# Minibinder mutations against a 2Fe-2S cluster binding protein

The target was a 2Fe-2S iron-sulfur cluster binding domain-containing protein from Gammaproteobacteria.

Target sequence: MPSITYIKADNEEITLNVPSGMTLMHGATLNNIDGLLAECGGAMICATCHCYIDQQFVNKIKPASAGERDKLRIVNTPMPNSRLACQIPVTEAIEGIRVYLPASQVLNR

Starting binder sequence: QFYSKKTRRFKRKLNKLFDRLVAEVKKGGKKSKKGKKKLLKKFKREAKKVRRQALKDGVSRRIATRGYRSAVRSFKKYLD

Folding the sequences together gives this model.
């Protein structure tokens, strides 16, 4: 099981082993990690599973689809390493990945 | 954590609606405030139809309403 480290906005780190076949969203929500709201449960009708992927892992995950890129336009602080956690499968290639969670998933006007 | 088949279908329809209306925005280039308001009204109208069908399919009122509200918020934010 790949090891995933979630870094909360207050710099608290939580490391979990997450089964391959789940997503980064599932790892956080099933373990009650604050900072991922996942309002739509991974259906990509919201943008409340926004996270920032550690740069050394960006090339080890499936690129964002056009639909995901459109949804990423609406997150509060989009960055080049912004992703929707529900769209990133857990695989052995991301062993040790660090996932940074934004301070808020509530969309600003 | 995992939604029923009918709930997943409902949410997929909302996401497809979002993508379709975003394509309209992209084709039109920069939209005026009036044009954005018209598109938002169109999105709300179509999303209400998707919600109504989901209720007929047996999706709970709570899930259908939350999905509708979330989709409208996302599209409104995209237009900003």
């Amino acid at each position: 099981m790949p090891s995933i480290t979630y870094i909360k906005a207050d710099n608290e780190e939580i490391t979990l082993n997450v089964p391959s076949g789940m997503t980064l969203m599932h790892g956080a929500t099933l373990n009650n990690i604050d900072g991922l709201l996942a309002e739509c449960g991974g259906a990509m009708i919201c943008a409340t599973c926004h996270c920032y992927i550690d740069q050394q892992f960006v090339n080890k995950i499936k690129p964002a689809s056009a639909g995901e890129r459109d949804k990423l336009r609406i997150v509060n602080t989009p960055m080049p390493n912004s992703r929707l956690a529900c769209q990133i499968p857990v695989t052995e290639a991301i062993e040790g990945i660090r996932v940074y969670l934004p301070a808020s998933q509530v969309l600003n006007r | 954590q995992f939604y029923s088949k009918k709930t997943r279908r409902f949410k997929r329809k909302l996401n497809k609606l979002f993508d379709r209306l975003v394509a309209e925005v992209k084709k039109g280039g920069k939209k005026s405030k009036k044009g954005k308001k018209k598109l938002l009204k169109k999105f709300k109208r179509e999303a209400k139809k998707v919600r109504r069908q989901a209720l007929k399919d047996g999706v709970s009122r709570r899930i259908a309403t939350r999905g509708y509200r979330s989709a409208v918020r996302s599209f409104k934010k995209y237009l900003d």

All structures and binding outcomes were computed rather than measured.

## 1. Binder positions 54 and 70

Glycine in place of Ala54 and methionine in place of Ser70 greatly strengthened predicted binding. Ser70, in the binder's third helix, had hydrogen-bonded to target Glu39. The longer, nonpolar methionine instead packed against target Glu39, Cys40 and Cys46, plausibly burying more surface. Position 54 made no steady contact, although its contribution was not isolated. This variant became the baseline, the design on which further mutations were made.

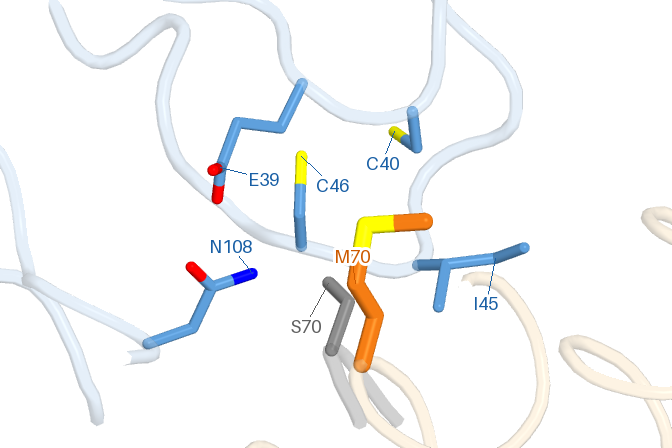
Methionine (orange) in place of binder Ser70 (gray), with target Glu39, Cys40, Ile45, Cys46 and Asn108 (blue). Only one of the repeated predictions is pictured each time, with dashes for its possible hydrogen bonds; the text counts only contacts that most of the models share.

## 2. Binder positions 14 and 74

Following the introduction of phenylalanine in place of Leu14 and glycine in place of Ser74, the target was predicted to be bound far worse than by the baseline. Leu14 had packed against target Ile45, and Ser74 had hydrogen-bonded to that residue's backbone. No reliable complex emerged. The ring may have crowded the site, or glycine may have cost the hydrogen bond and loosened the helix.

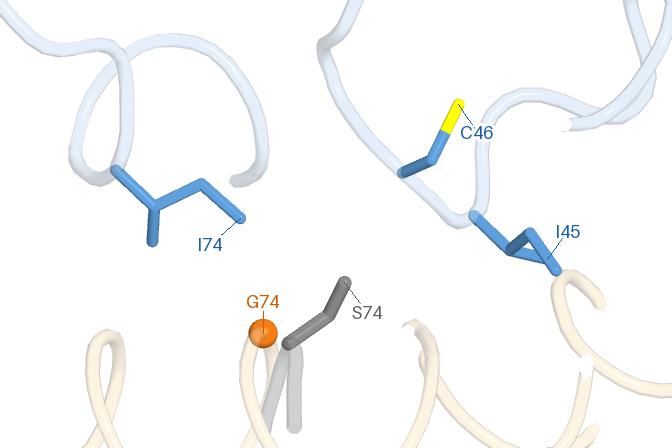
Glycine in place of binder Ser74, with target Ile45, Cys46 and Ile74.

## 3. Binder positions 73 and 77

With lysine in place of Arg73 and glutamate in place of Lys77, binding would probably be severely compromised, and the binder's placement was uncertain. Binder Arg73 had no steady contact in this baseline, whereas Lys77 lay against target Ile74 and Val106. The shorter, negative glutamate, a poor match for those nonpolar neighbors, was therefore the likelier cause.

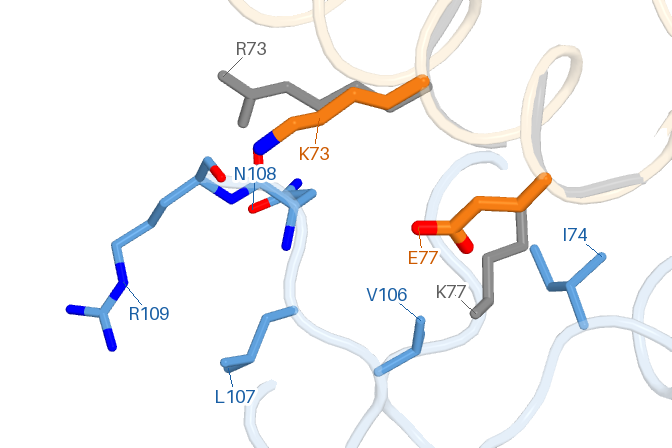
Lysine and glutamate in place of binder Arg73 and Lys77, overlaid on the earlier pose, with target Ile74 and Val106 to Arg109.

## 4. Binder positions 11 and 37

Glutamate in place of Lys11 and arginine in place of Lys37 were estimated to boost binding. In the first helix, Glu11 kept the lysine's packing against target Ala43 and Ile45 but lost its hydrogen bond to the backbone of target Cys40. Position 37 had no steady contact. Binder Asn15 and Arg66 gained hydrogen bonds to the target backbone at Ala43 and Glu39, respectively, which may have outweighed that loss. Both mutations entered the baseline.

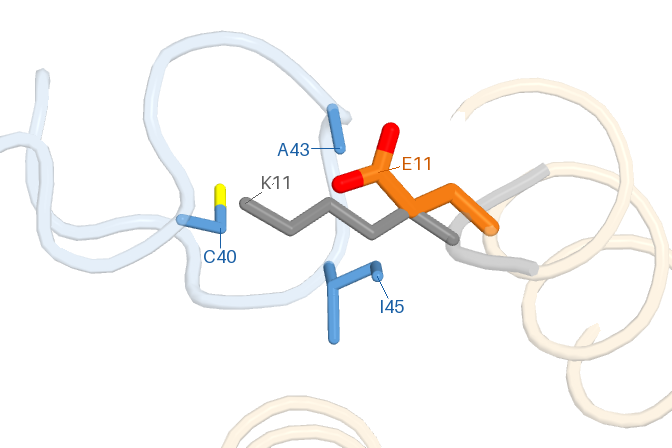
Glutamate in place of binder Lys11, with target Cys40, Ala43 and Ile45.

## 5. Binder positions 26 and 77

With histidine in place of Lys26 and isoleucine in place of Lys77, predicted affinity fell steeply and no dependable pose remained. Lys26 had formed a salt bridge with target Asp70, which a mostly neutral histidine would struggle to replace. Lys77 had touched target Ile74 and Leu107 and hydrogen-bonded to the backbone of target Asn108. Isoleucine offered nonpolar surface but no side-chain donor.

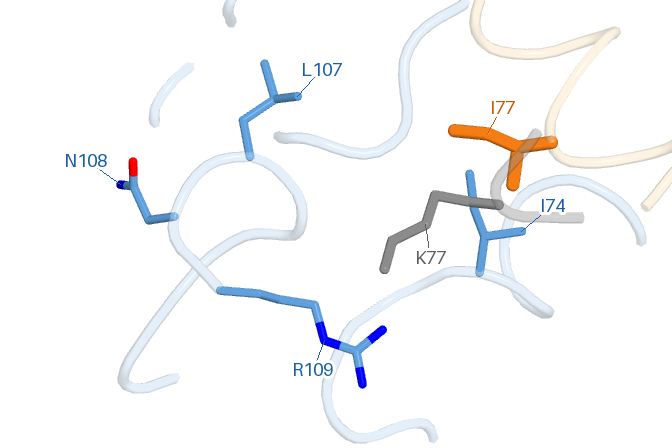
Isoleucine in place of binder Lys77, with target Ile74, Leu107, Asn108 and Arg109.

## 6. Binder positions 26 and 74

With arginine in place of Lys26 and glutamine in place of Ser74, the binder was predicted to grip far worse and could not be placed reliably. Arginine retained the positive charge facing target Asp70. Suspicion thus fell more on glutamine, perhaps too long to reproduce serine's hydrogen bond to the backbone of target Ile45.

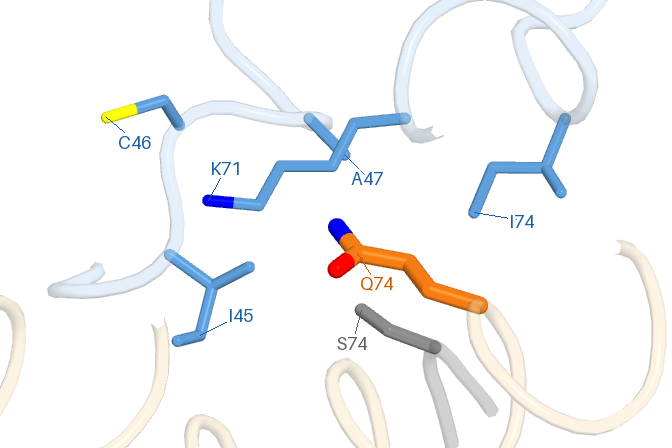
Glutamine in place of binder Ser74, with target Ile45, Cys46, Ala47, Lys71 and Ile74.

## 7. Binder positions 18 and 26

The computed consequence of aspartate in place of Phe18 and asparagine in place of Lys26 was much weaker binding, with no credible pose. Phe18 had rested against target Lys71. The pair removed both that ring and the charge that engaged target Asp70, while adding an acid nearby. Any of these changes could have mattered.

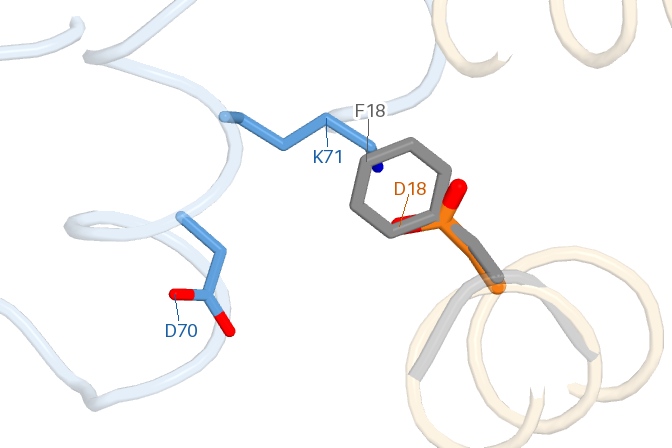
Aspartate in place of binder Phe18, overlaid on the earlier pose, with target Asp70 and Lys71.

## 8. Binder positions 26 and 77

After arginine was put in place of Lys26 and asparagine in place of Lys77, the target was expected to be bound far less well. The binding arrangement was unresolved. Although asparagine can donate hydrogen bonds, it probably lacked the length to lie along target Ile74 and Leu107 and reach Asn108 as lysine had.

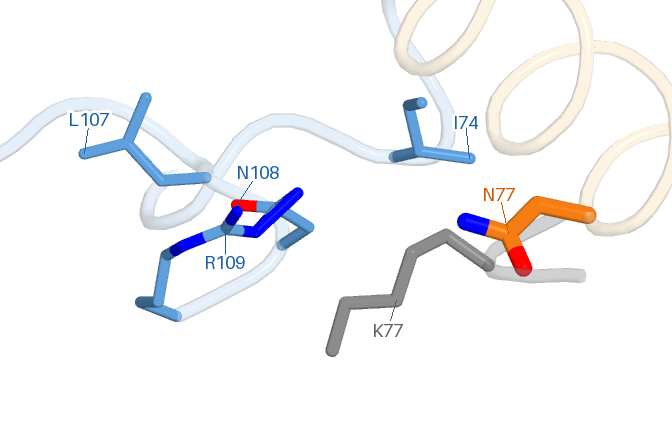
Asparagine in place of binder Lys77, with target Ile74, Leu107, Asn108 and Arg109.

## 9. Binder positions 73 and 78

With isoleucine in place of Arg73 and phenylalanine in place of Tyr78, binding would probably be badly impaired. Binder Arg73 had formed a salt bridge with target Glu39 in this baseline, whereas isoleucine only grazed target Leu107. Phe78 still packed against target Asp70, Arg73 and Ile74, but lost the tyrosine's hydrogen bond to target Arg73. Binder Met70 also lost contact with target Cys40. The remaining packing apparently could not compensate for these losses.

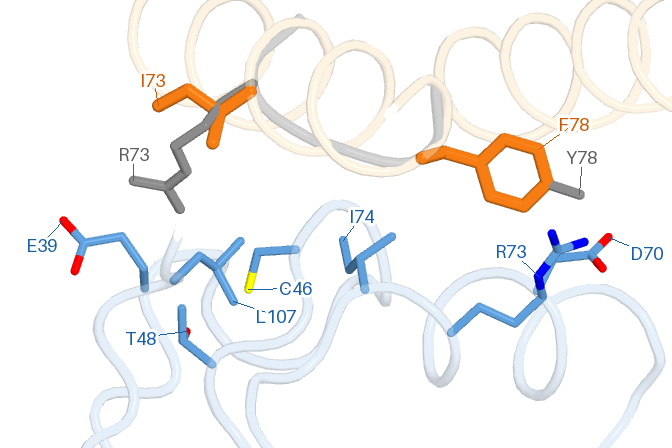
Isoleucine and phenylalanine in place of binder Arg73 and Tyr78, with target residues including Glu39, Asp70, Arg73, Ile74 and Leu107.

## 10. Binder positions 26 and 77

Arginine in place of Lys26 and aspartate in place of Lys77 were estimated to diminish binding sharply, leaving no trustworthy complex. Short and negative, aspartate could presumably supply neither lysine's packing nor its hydrogen bond to target Asn108. Glutamate, isoleucine, asparagine and aspartate at position 77 had now all accompanied large predicted losses, though always beside a second mutation.

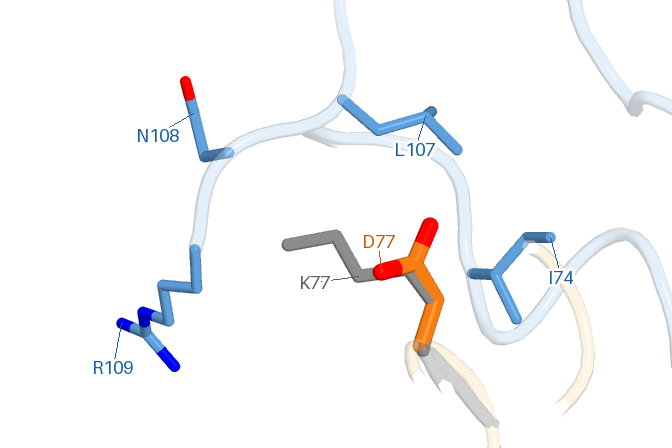
Aspartate in place of binder Lys77, overlaid on the earlier pose, with target Ile74, Leu107, Asn108 and Arg109.

## 11. Binder positions 18 and 74

With glutamine in place of Phe18 and asparagine in place of Ser74, computed affinity dropped far below the baseline, and the pose was uncertain. Glutamine lacked the broad face that had covered target Lys71. Together with the glycine and glutamine variants at position 74, the result suggested that serine's small hydroxyl group particularly suited the backbone of target Ile45.

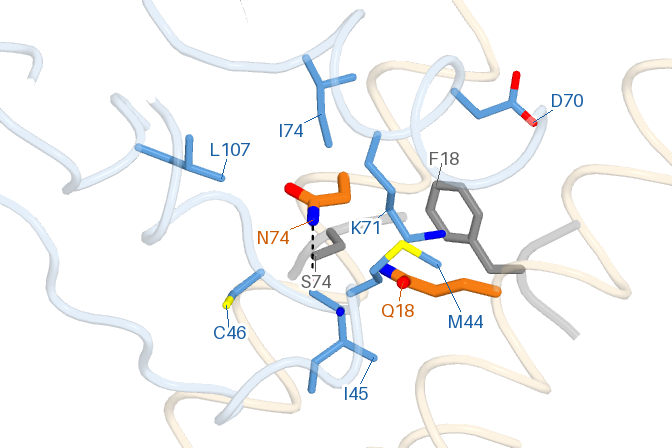
Glutamine and asparagine in place of binder Phe18 and Ser74, with target residues including Ile45, Cys46, Lys71 and Ile74.

## 12. Binder positions 19 and 26

With glutamate in place of Asp19 and arginine in place of Lys26, the modelled grip was worse. Asp19 had sat near the like charge of target Asp70, while Glu19 merely brushed target Gly67. Arg26 kept the salt bridge to target Asp70, so the contacts did not explain the decline. This milder loss suggested that the partner mutations drove much of the damage in the earlier Arg26 variants.

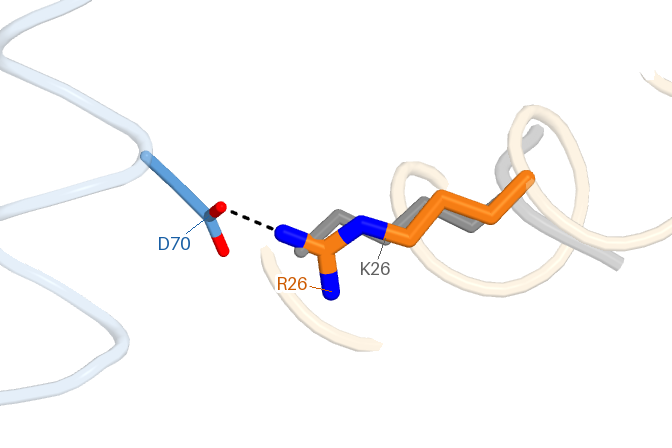
Arginine in place of binder Lys26, with target Asp70.

## 13. Binder positions 11 and 56

The predicted consequence of phenylalanine in place of Glu11 and arginine in place of Lys56 was stronger binding. Glu11 had packed against target Ala43 and Ile45. Phe11 packed against target Cys40 and Ala43, a largely nonpolar patch that plausibly suited a ring better than either charged residue. Position 56 had no steady contact.

In the binder's N-terminal loop, Phe2 gained contact with target Leu30, while Tyr3 met target Cys40 and hydrogen-bonded to the backbone of target Glu39. The backbone hydrogen bonds gained in variant 4 disappeared. Both mutations entered the baseline.

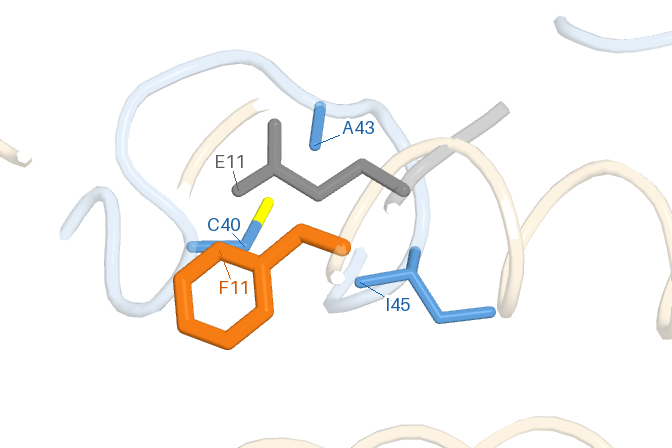
Phenylalanine in place of binder Glu11, with target Cys40, Ala43 and Ile45.

## 14. Binder positions 48 and 76

Following the introduction of arginine in place of both Lys48 and Lys76, the target was predicted to be bound about as well as before. Both mutations conserved charge, and neither position contacted the target steadily before or after. The baseline was retained.

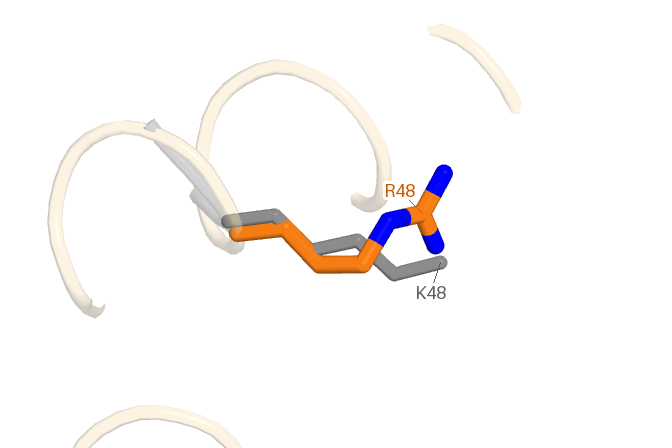
Arginine in place of binder Lys48, with no target residue close enough to be drawn.

## 15. Binder positions 22 and 30

With alanine in place of Val22 and proline in place of Lys30, binding would probably be little changed. Both valine and alanine only skimmed target Asp70, and loop position 30 had no steady contact. A salt bridge between binder Asp19 and target Lys71 appeared, as did a backbone hydrogen bond between binder Tyr78 and target Arg73, without evident benefit. Neither mutation was kept.

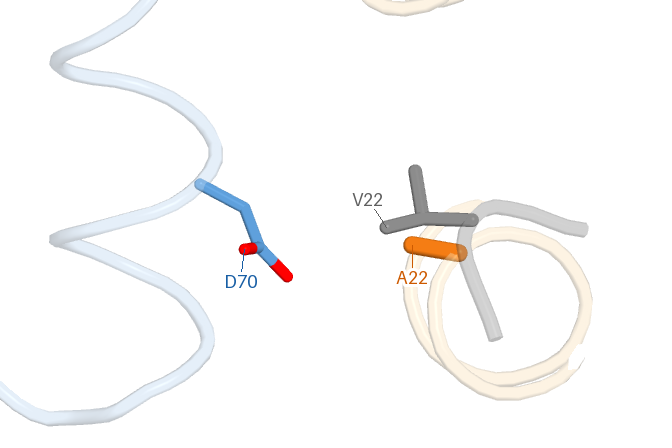
Alanine in place of binder Val22, with target Asp70.

## 16. Binder positions 48 and 50

Arginine in place of Lys48 and leucine in place of Val50 were estimated to leave binding essentially unchanged. Both were conservative mutations in the second helix, without steady target contact in either form. The baseline stood.

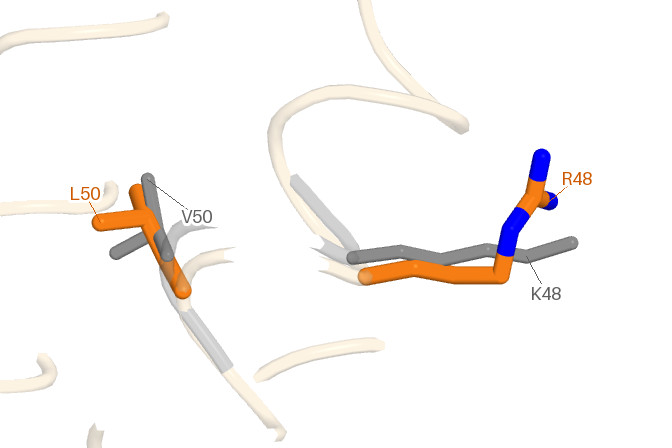
Arginine and leucine in place of binder Lys48 and Val50, with no target residue close enough to be drawn.

## Final design and target preferences

Variant 13 was the best overall, with a confidently modelled interface and far stronger predicted binding than the starting binder. It carried the new residues Phe11, Arg37, Gly54, Arg56 and Met70.

Final binder sequence: QFYSKKTRRFFRKLNKLFDRLVAEVKKGGKKSKKGKRKLLKKFKREAKKVRRQGLRDGVSRRIATRGYRMAVRSFKKYLD

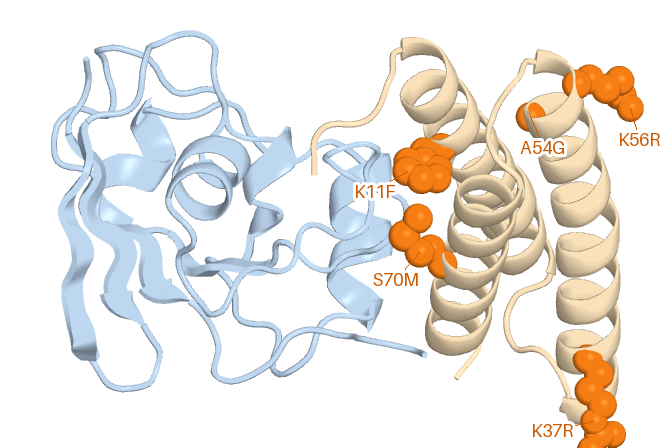
The final complex, with the target pale blue, the binder pale orange and side chains that differ from the start as orange spheres.

Because mutations came in pairs, preferences at single positions remained inferences. The predictions favored large nonpolar side chains, binder Phe11 and Met70, against the target loop spanning Glu39 to Cys46, with small Ser74 hydrogen-bonding to the backbone of target Ile45. Along the target's Asp70 to Ile74 stretch, they favored aromatic Phe18 against Lys71, positive Lys26 opposite Asp70, and hydroxyl-bearing Tyr78 against Arg73. They also favored long, basic side chains, binder Arg73 and Lys77, beside the target's C-terminal tail.

The predictions argued against replacing binder Ser74, shortening Lys77 or making it acidic, putting polar residues at position 18, and removing the polar groups of binder Arg73 and Tyr78 together. Conservative mutations away from the interface, at binder positions 48, 50 and 76, offered no predicted gain.